The target is UDP-N-acetyl-D-mannosamine dehydrogenase from Pseudogracilibacillus auburnensis.

Target sequence: MPTHVLKRIRDIMREHNIKDISKVGLYGLTYKENVDDTRESPTLQILERMDEHLAFGVKVFDPFVKERIVDHQFKNFEDFINEIEILVIMVGHDHIKNNMELIKDKFILDTRNICTFEGTYKL

Starting binder sequence: SRKDYLAHVRKVMNNLGLALFVAETEKEIRYYEKLVDEAIDDYLKNGKASKKEAAQLEELRSLIHKAIDGHLNDAKLYKIYAKKIKKLLKEIN

A model of the two together, with the target as the first chain:
Amino acid sequence: MPTHVLKRIRDIMREHNIKDISKVGLYGLTYKENVDDTRESPTLQILERMDEHLAFGVKVFDPFVKERIVDHQFKNFEDFINEIEILVIMVGHDHIKNNMELIKDKFILDTRNICTFEGTYKL
Amino acid sequence: SRKDYLAHVRKVMNNLGLALFVAETEKEIRYYEKLVDEAIDDYLKNGKASKKEAAQLEELRSLIHKAIDGHLNDAKLYKIYAKKIKKLLKEIN
Repeated sequence: MPTHVLKRIRDIMREHNIKDISKVGLYGLTYKENVDDTRESPTLQILERMDEHLAFGVKVFDPFVKERIVDHQFKNFEDFINEIEILVIMVGHDHIKNNMELIKDKFILDTRNICTFEGTYKL
Repeated sequence: SRKDYLAHVRKVMNNLGLALFVAETEKEIRYYEKLVDEAIDDYLKNGKASKKEAAQLEELRSLIHKAIDGHLNDAKLYKIYAKKIKKLLKEIN
């Protein structure tokens, strides 16, 4: 899963001529919806792989993980969304389901199949 | 300003990192290596680097070249040099 997500991010970046990793945002740090538990987090695995390749600057947000556990982790969702062009939904928290209007203008990789509108990228 | 030069070096390095991550051809990786060299040269020439900063930038250059050689030839060497690059980047302000 981490390798496949990384390849999809690369493909979306190439398709849209996005060459700045800091325009990529990963939503969700937990292993499942509506919890604050980061054990076995796919997002942490992705971040580790990017770090190994010196690919720094990807942004991160999770509404349930309040403490800063990774670099470039945002506390405010709107600040996070306004700083990115590609949104990768790793966890389908109710929070993002309730904020669909805020994300419609982004290139979205929806790994959880939770978006109610057309035009998102799937795995 | 001096902060602008450092920020440019960091941005070009992230582009190199993306090239390494997506497994670009050696030609493309060497292209990004050249861009990092140019960014460092520009900082050294125009960015008012102190003696300490100049030494750090030259060390960074050397480590990046070694990391790219490792990426292309020996993943264990890549990992060693990538770790050193991360440490050095934290020391450079």

All structures and outcomes described here are model predictions, and none has been checked by experiment.

## Val22Trp and Glu24Gln

The binder edits Val22Trp, in helix 1, and Glu24Gln, in the following loop, are together expected to reduce affinity. Val22 rests against target Arg10, and the larger tryptophan also reaches Arg14, while Gln24 loses the glutamate's faint contact there. The binder shifts, giving up packing at its Asn14, Leu18 and Lys86, which may outweigh the gains. The starting sequence remains the working design.

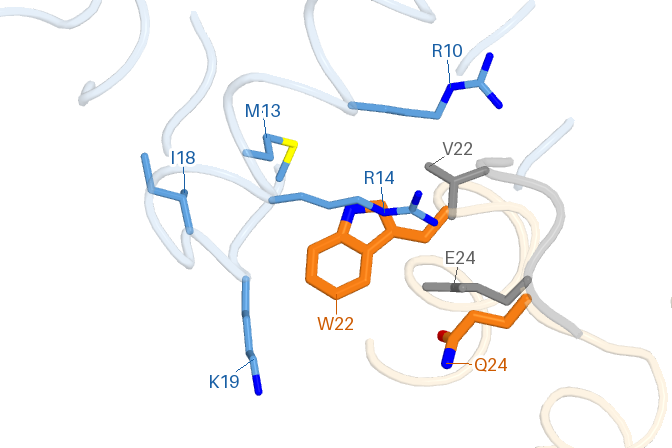
Val22Trp and Glu24Gln near target Arg10, Met13 and Arg14, with old side chains gray, new ones orange and target residues blue. In every panel, a dashed line is a polar contact in that particular model; the text goes by what most predictions agree on, which may be fewer bonds.

## Met13Ser and Leu89Ile

Pairing Met13Ser in helix 1 with Leu89Ile in helix 4 is predicted to destabilize the complex severely. The original side chains only graze target Leu54 and Phe56, respectively, yet the variant has no reliable placement. Serine and beta-branched isoleucine both suit helices less well, so the cost may lie within the binder.

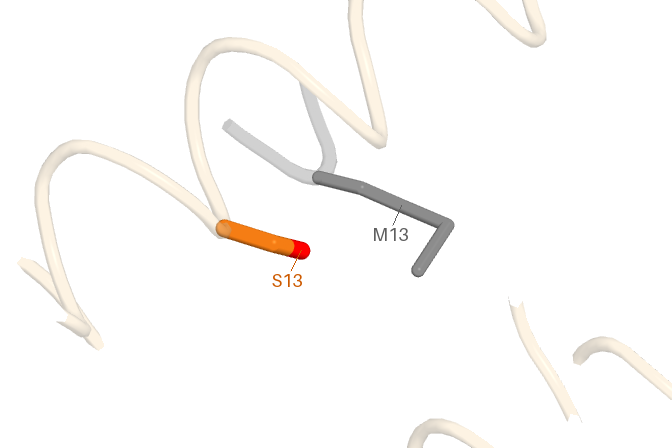
Met13Ser, with no target residue near enough to show.

## Leu20Ile and Phe21Lys

Leu20Ile with Phe21Lys, both in helix 1, is strongly disfavored by the calculation. Leu20 merely brushes target His53, but Phe21 lies against both Leu6 and His53. No dependable pose emerges, plausibly because a charged lysine replaces a nonpolar anchor, though the edits are not separated.

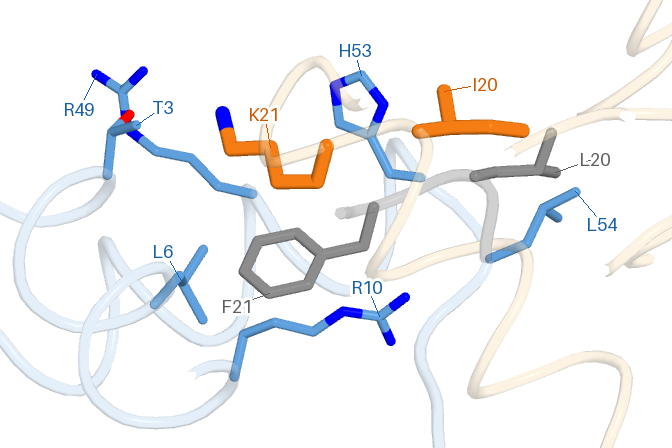
Phe21Lys and Leu20Ile near target Leu6, Arg10 and His53.

## Gly17Ala and Lys83Glu

Gly17Ala in helix 1 and Lys83Glu in helix 4 are jointly expected to hurt. Gly17 skims target His53, Leu54 and Ala55, whereas Lys83 has no lasting partner. The new pose is uncertain. Even a methyl group might crowd this close approach, but the charge reversal could also matter.

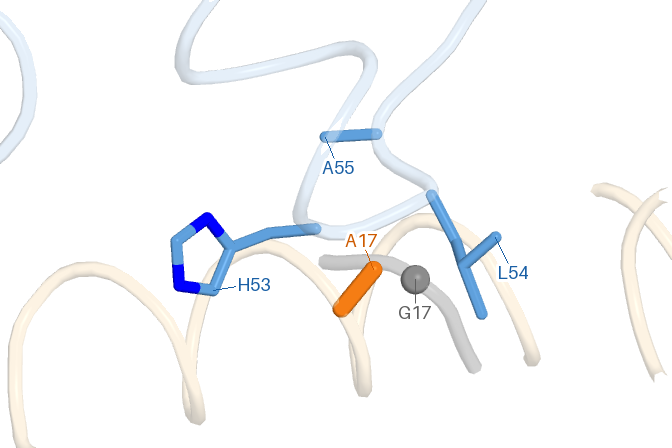
Gly17Ala beside target His53, Leu54 and Ala55.

## Lys11Ser and Leu20Val

Two helix 1 edits, Lys11Ser and Leu20Val, are expected to leave affinity about the same. The shorter side chains stay marginally in touch with target Asp20 and His53, respectively. Elsewhere, gains at binder Asn14, Asn15 and Tyr78 appear to offset lost packing at Leu18 and Val22. Neither edit is kept.

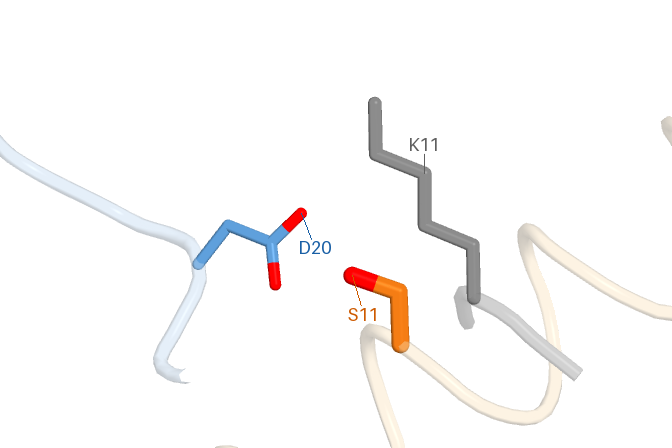
Lys11Ser next to target Asp20.

## Asn14Met

On its own, Asn14Met in helix 1 is predicted to destabilize the complex. Asparagine packs against target Phe56 and hydrogen-bonds to its backbone. Methionine has no amide to make that bond, a likely reason why the variant finds no well-defined pose.

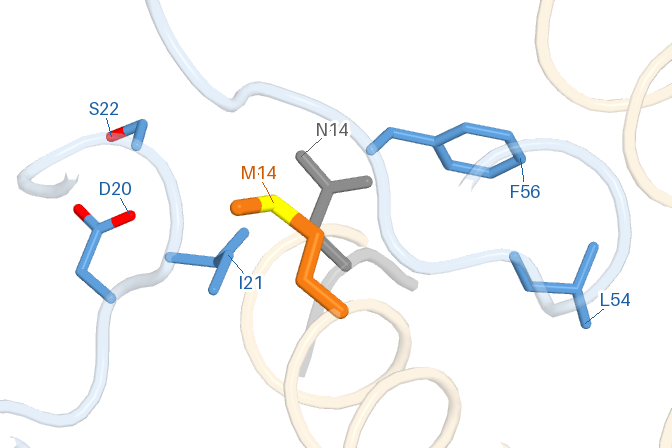
Asn14Met among target Ile21, Leu54 and Phe56.

## Glu24Thr and Gly47Pro

The calculation is essentially indifferent to the loop edits Glu24Thr and Gly47Pro. Threonine trades a light touch on target Arg14 for packing against Arg10, and position 47 has no steady contact either way. Binder Lys11 gains a salt bridge to target Asp20, but binder Leu18 loses its packing. The working design stands.

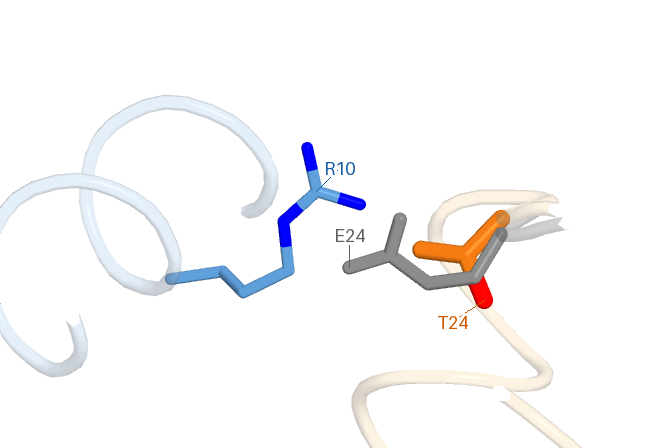
Glu24Thr near target Arg10, with the old binder superposed on the new pose.

## Gly17Leu and Ala82Gln

Combining Gly17Leu in helix 1 with Ala82Gln in helix 4 is expected to reduce affinity sharply. Both original residues are small and lie next to target Leu54. The model cannot place the variant with confidence, which suggests too little room at one or both sites.

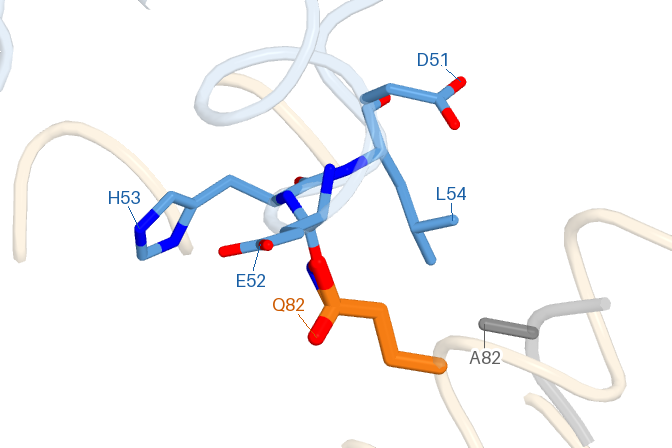
Ala82Gln beside target Asp51, Glu52, His53 and Leu54.

## Lys11Arg and Glu24Tyr

Lys11Arg in helix 1, together with Glu24Tyr in the loop, is disfavored by the calculation. The old residues make only glancing contact with target Asp20 and Arg14, respectively, and the new pose is unresolved. Arginine preserves a charge while tyrosine removes one, but such faint contacts do not explain the result.

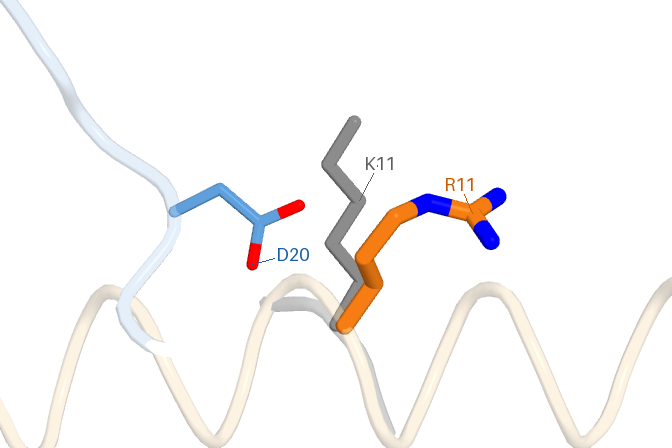
Lys11Arg next to target Asp20.

## Leu18Glu and Leu20Tyr

In helix 1, Leu18Glu with Leu20Tyr is expected to hurt. Leu18 covers target Met13 and Ile21, a nonpolar patch where a carboxylate would be costly to bury. Tyrosine meanwhile adds bulk near target His53. Without a trustworthy pose, either edit could be responsible.

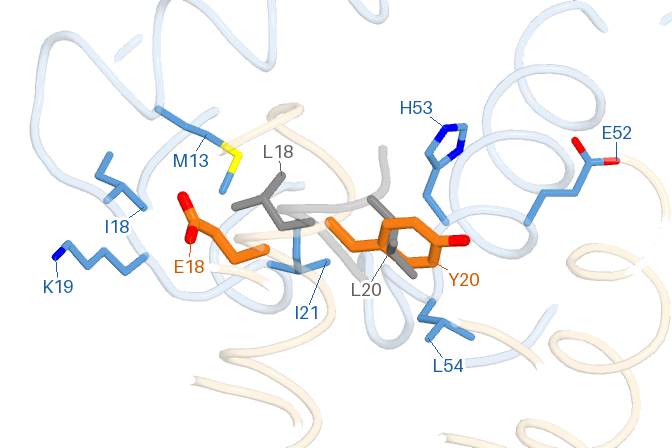
Leu18Glu and Leu20Tyr near target Met13, Ile21 and His53.

## Asn14Met and Ala82Tyr

Asn14Met in helix 1, now paired with Ala82Tyr in helix 4, is predicted to destabilize the complex. Met14 packs against target Ile21 and Phe56, and Tyr82 extends alanine's contact with target Leu54 to His53. The extra packing apparently cannot replace the lost backbone hydrogen bond, consistent with the result for Asn14Met alone.

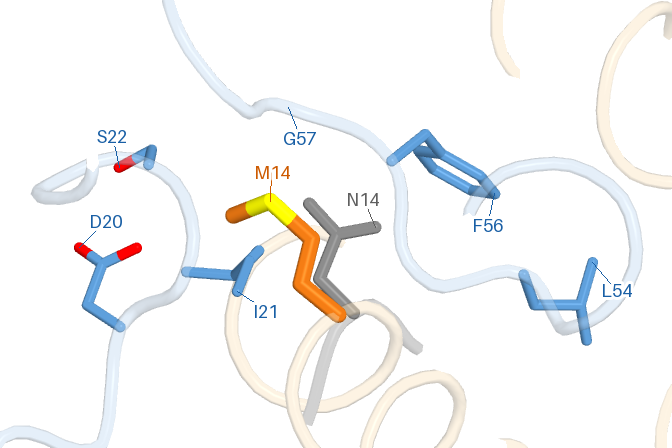
Asn14Met near target Ile21, Leu54 and Phe56.

## Phe21Met

The single helix 1 edit Phe21Met is expected to enhance affinity. Methionine retains the ring's contacts with target Leu6 and His53, reaches Arg49 and Met50, and adds a hydrogen bond with Arg49 involving backbone atoms. Its flexible chain probably fits this groove better in the present pose. Binder Asn14 and Tyr78 gain packing, while Leu18 and Ala82 lose it. This variant becomes the working design.

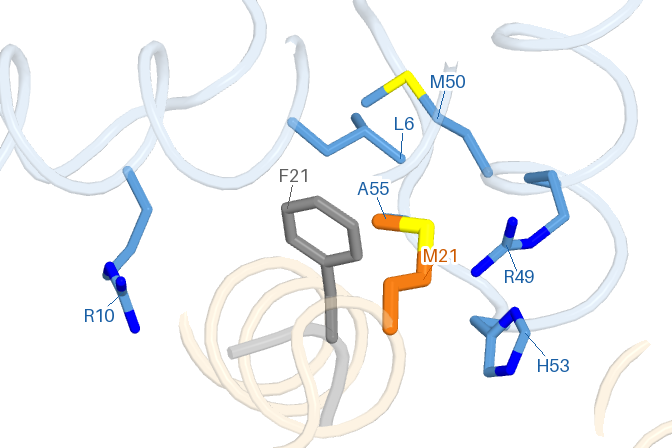
Phe21Met among target Leu6, Arg49, Met50 and His53.

## Glu24Thr and Ala54Lys

Glu24Thr in the loop and Ala54Lys in helix 3 are together expected to help. In the working design, Glu24 now forms salt bridges with target Arg10 and Arg14. Threonine gives these up, and binder position 54 has no steady target contact before or after, so the contacts leave the gain unexplained. Both edits are carried forward.

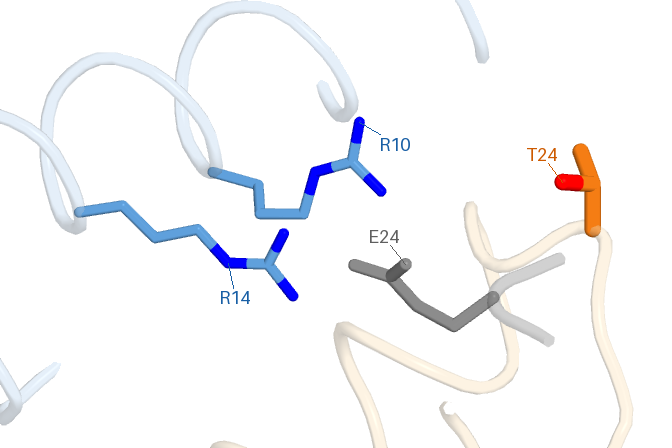
Glu24Thr near target Arg10 and Arg14.

## Met21Phe

Restoring the helix 1 ring with Met21Phe is expected to reduce affinity greatly. Phenylalanine keeps target Leu6, Arg49 and His53, but leaves Met50 and touches Pro2 and Thr3 instead. The rigid ring seems to sit less deeply here, and Met21 stays.

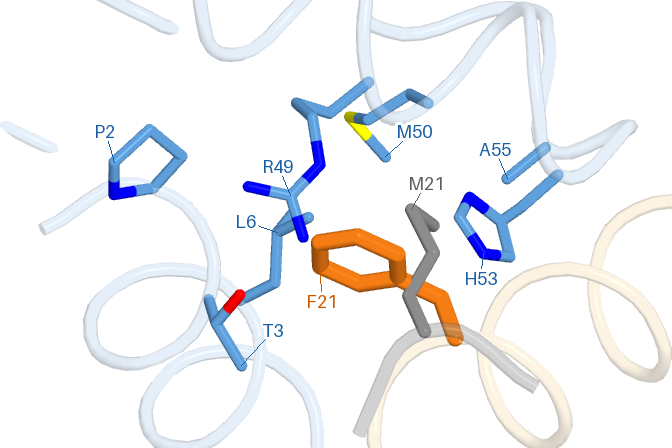
Met21Phe near target Pro2, Thr3, Leu6 and Met50.

## Asn14Gln and Tyr78Phe

Asn14Gln in helix 1 with Tyr78Phe in helix 4 is heavily disfavored by the calculation. Glutamine preserves the hydrogen bond to target Phe56 but loses packing against Ala55. Phenylalanine still meets target His53, yet lacks the hydroxyl that bonds to the Glu52 backbone. Either loss may contribute.

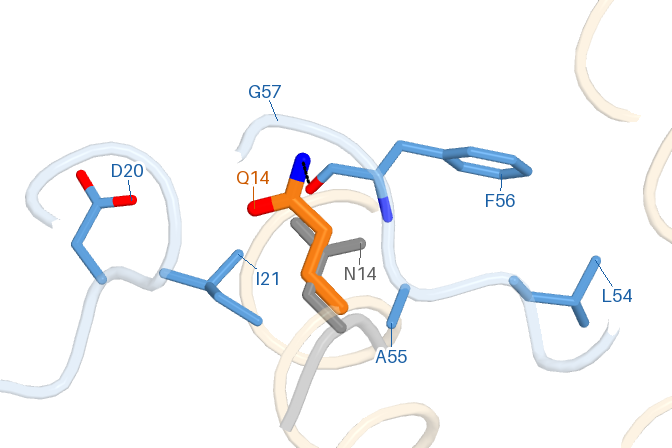
Asn14Gln among target Ile21, Ala55 and Phe56.

## Asn15Asp and Tyr78Ile

Asn15Asp in helix 1 and Tyr78Ile in helix 4 are predicted to destabilize the complex markedly. Both original residues hydrogen-bond to the target backbone, at Lys19 and Glu52, respectively. Aspartate makes no lasting contact, and isoleucine only packs against Glu52. The binder moves, its Asn14 switching from the backbone of target Phe56 to that of Lys19 and Ile21, apparently without making up the losses.

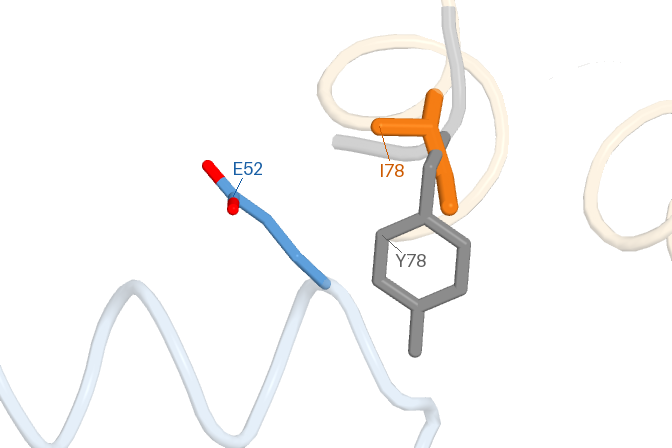
Tyr78Ile beside target Glu52, with the old binder superposed on the new pose.

## Lys11Tyr and Tyr78Gln

Lys11Tyr in helix 1 plus Tyr78Gln in helix 4 is expected to hurt badly. Tyr11 exchanges a salt bridge with target Asp20 for packing and a hydrogen bond at Lys19. Gln78 keeps the bond to target Glu52 but loses His53, and binder Asn14 lets go of target Ala55 and Phe56. Preserving the Glu52 bond is evidently not enough.

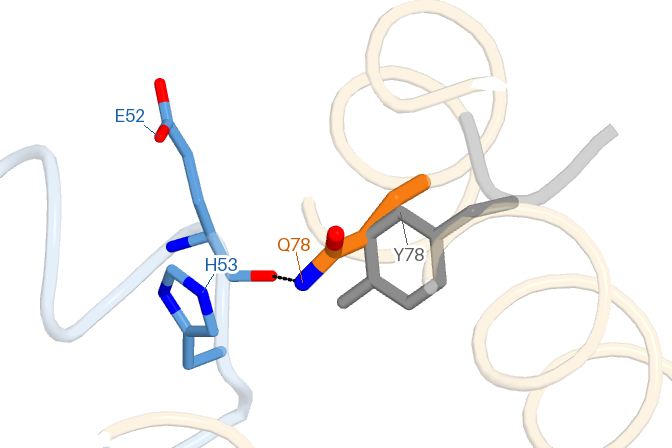
Tyr78Gln near target Glu52 and His53.

## Asn15Tyr and Met21Phe

Asn15Tyr and Met21Phe, both in helix 1, are together expected to enhance affinity. Tyr15 gives up the hydrogen bond to target Lys19 and has no steady partner. The binder shifts, and Phe21 settles among target Leu6, Ile9, Arg10, Met50, His53 and Ala55, while binder Asn14 bonds to the backbone of target Lys19 and Ile21. Since Met21Phe alone is strongly disfavored, Tyr15 probably acts indirectly, favoring a pose that seats the ring more deeply. Both edits are kept.

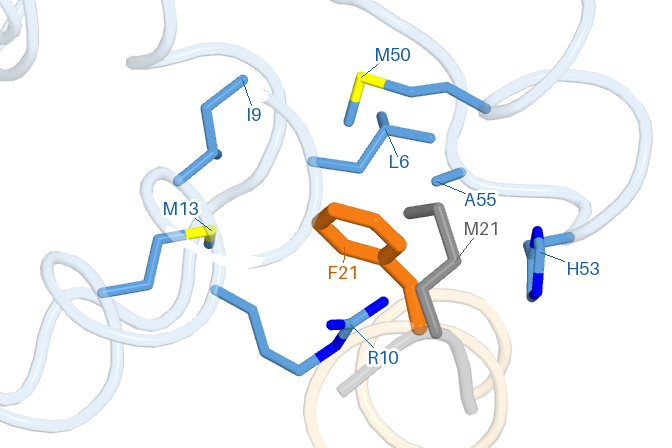
Met21Phe among target Leu6, Ile9, Met50 and His53, with the old binder superposed on the new pose.

## What the predictions favor

That variant is the best overall. It differs from the start by Asn15Tyr, Glu24Thr and Ala54Lys, and has a confidently modelled interface and far better predicted binding.

Final binder sequence: SRKDYLAHVRKVMNYLGLALFVATTEKEIRYYEKLVDEAIDDYLKNGKASKKEKAQLEELRSLIHKAIDGHLNDAKLYKIYAKKIKKLLKEIN

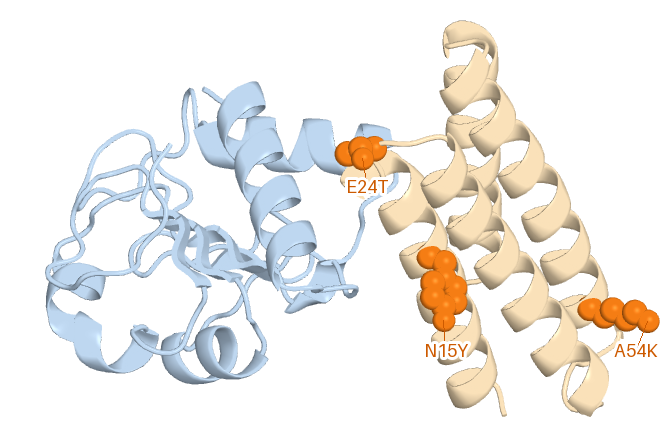
The final complex, with the target pale blue, the binder pale orange and side chains that differ from the start as orange spheres.

The predictions favor a large nonpolar side chain at binder position 21, between target Leu6, Met50 and His53: methionine with Asn15, or phenylalanine with Tyr15. They also favor Asn14 and Tyr78, which hydrogen-bond to the target backbone, although Tyr78 is only ever replaced alongside another edit.

Target Leu54 and Phe56 form a further nonpolar patch, covered by binder Met13, Leu16, Leu20, Ala82, Ile85 and Leu89, with Lys86 also pairing with target Asp51. Target Arg14 meets binder Val22, the small polar Thr24 and the acidic Glu28.

Methionine is best avoided at binder position 14. On the weaker evidence of paired edits, so are lysine at 21, glutamate at 18 and added bulk at 17 or 82. Extra contacts alone do not ensure better predicted binding, because the fit of each side chain depends on the pose.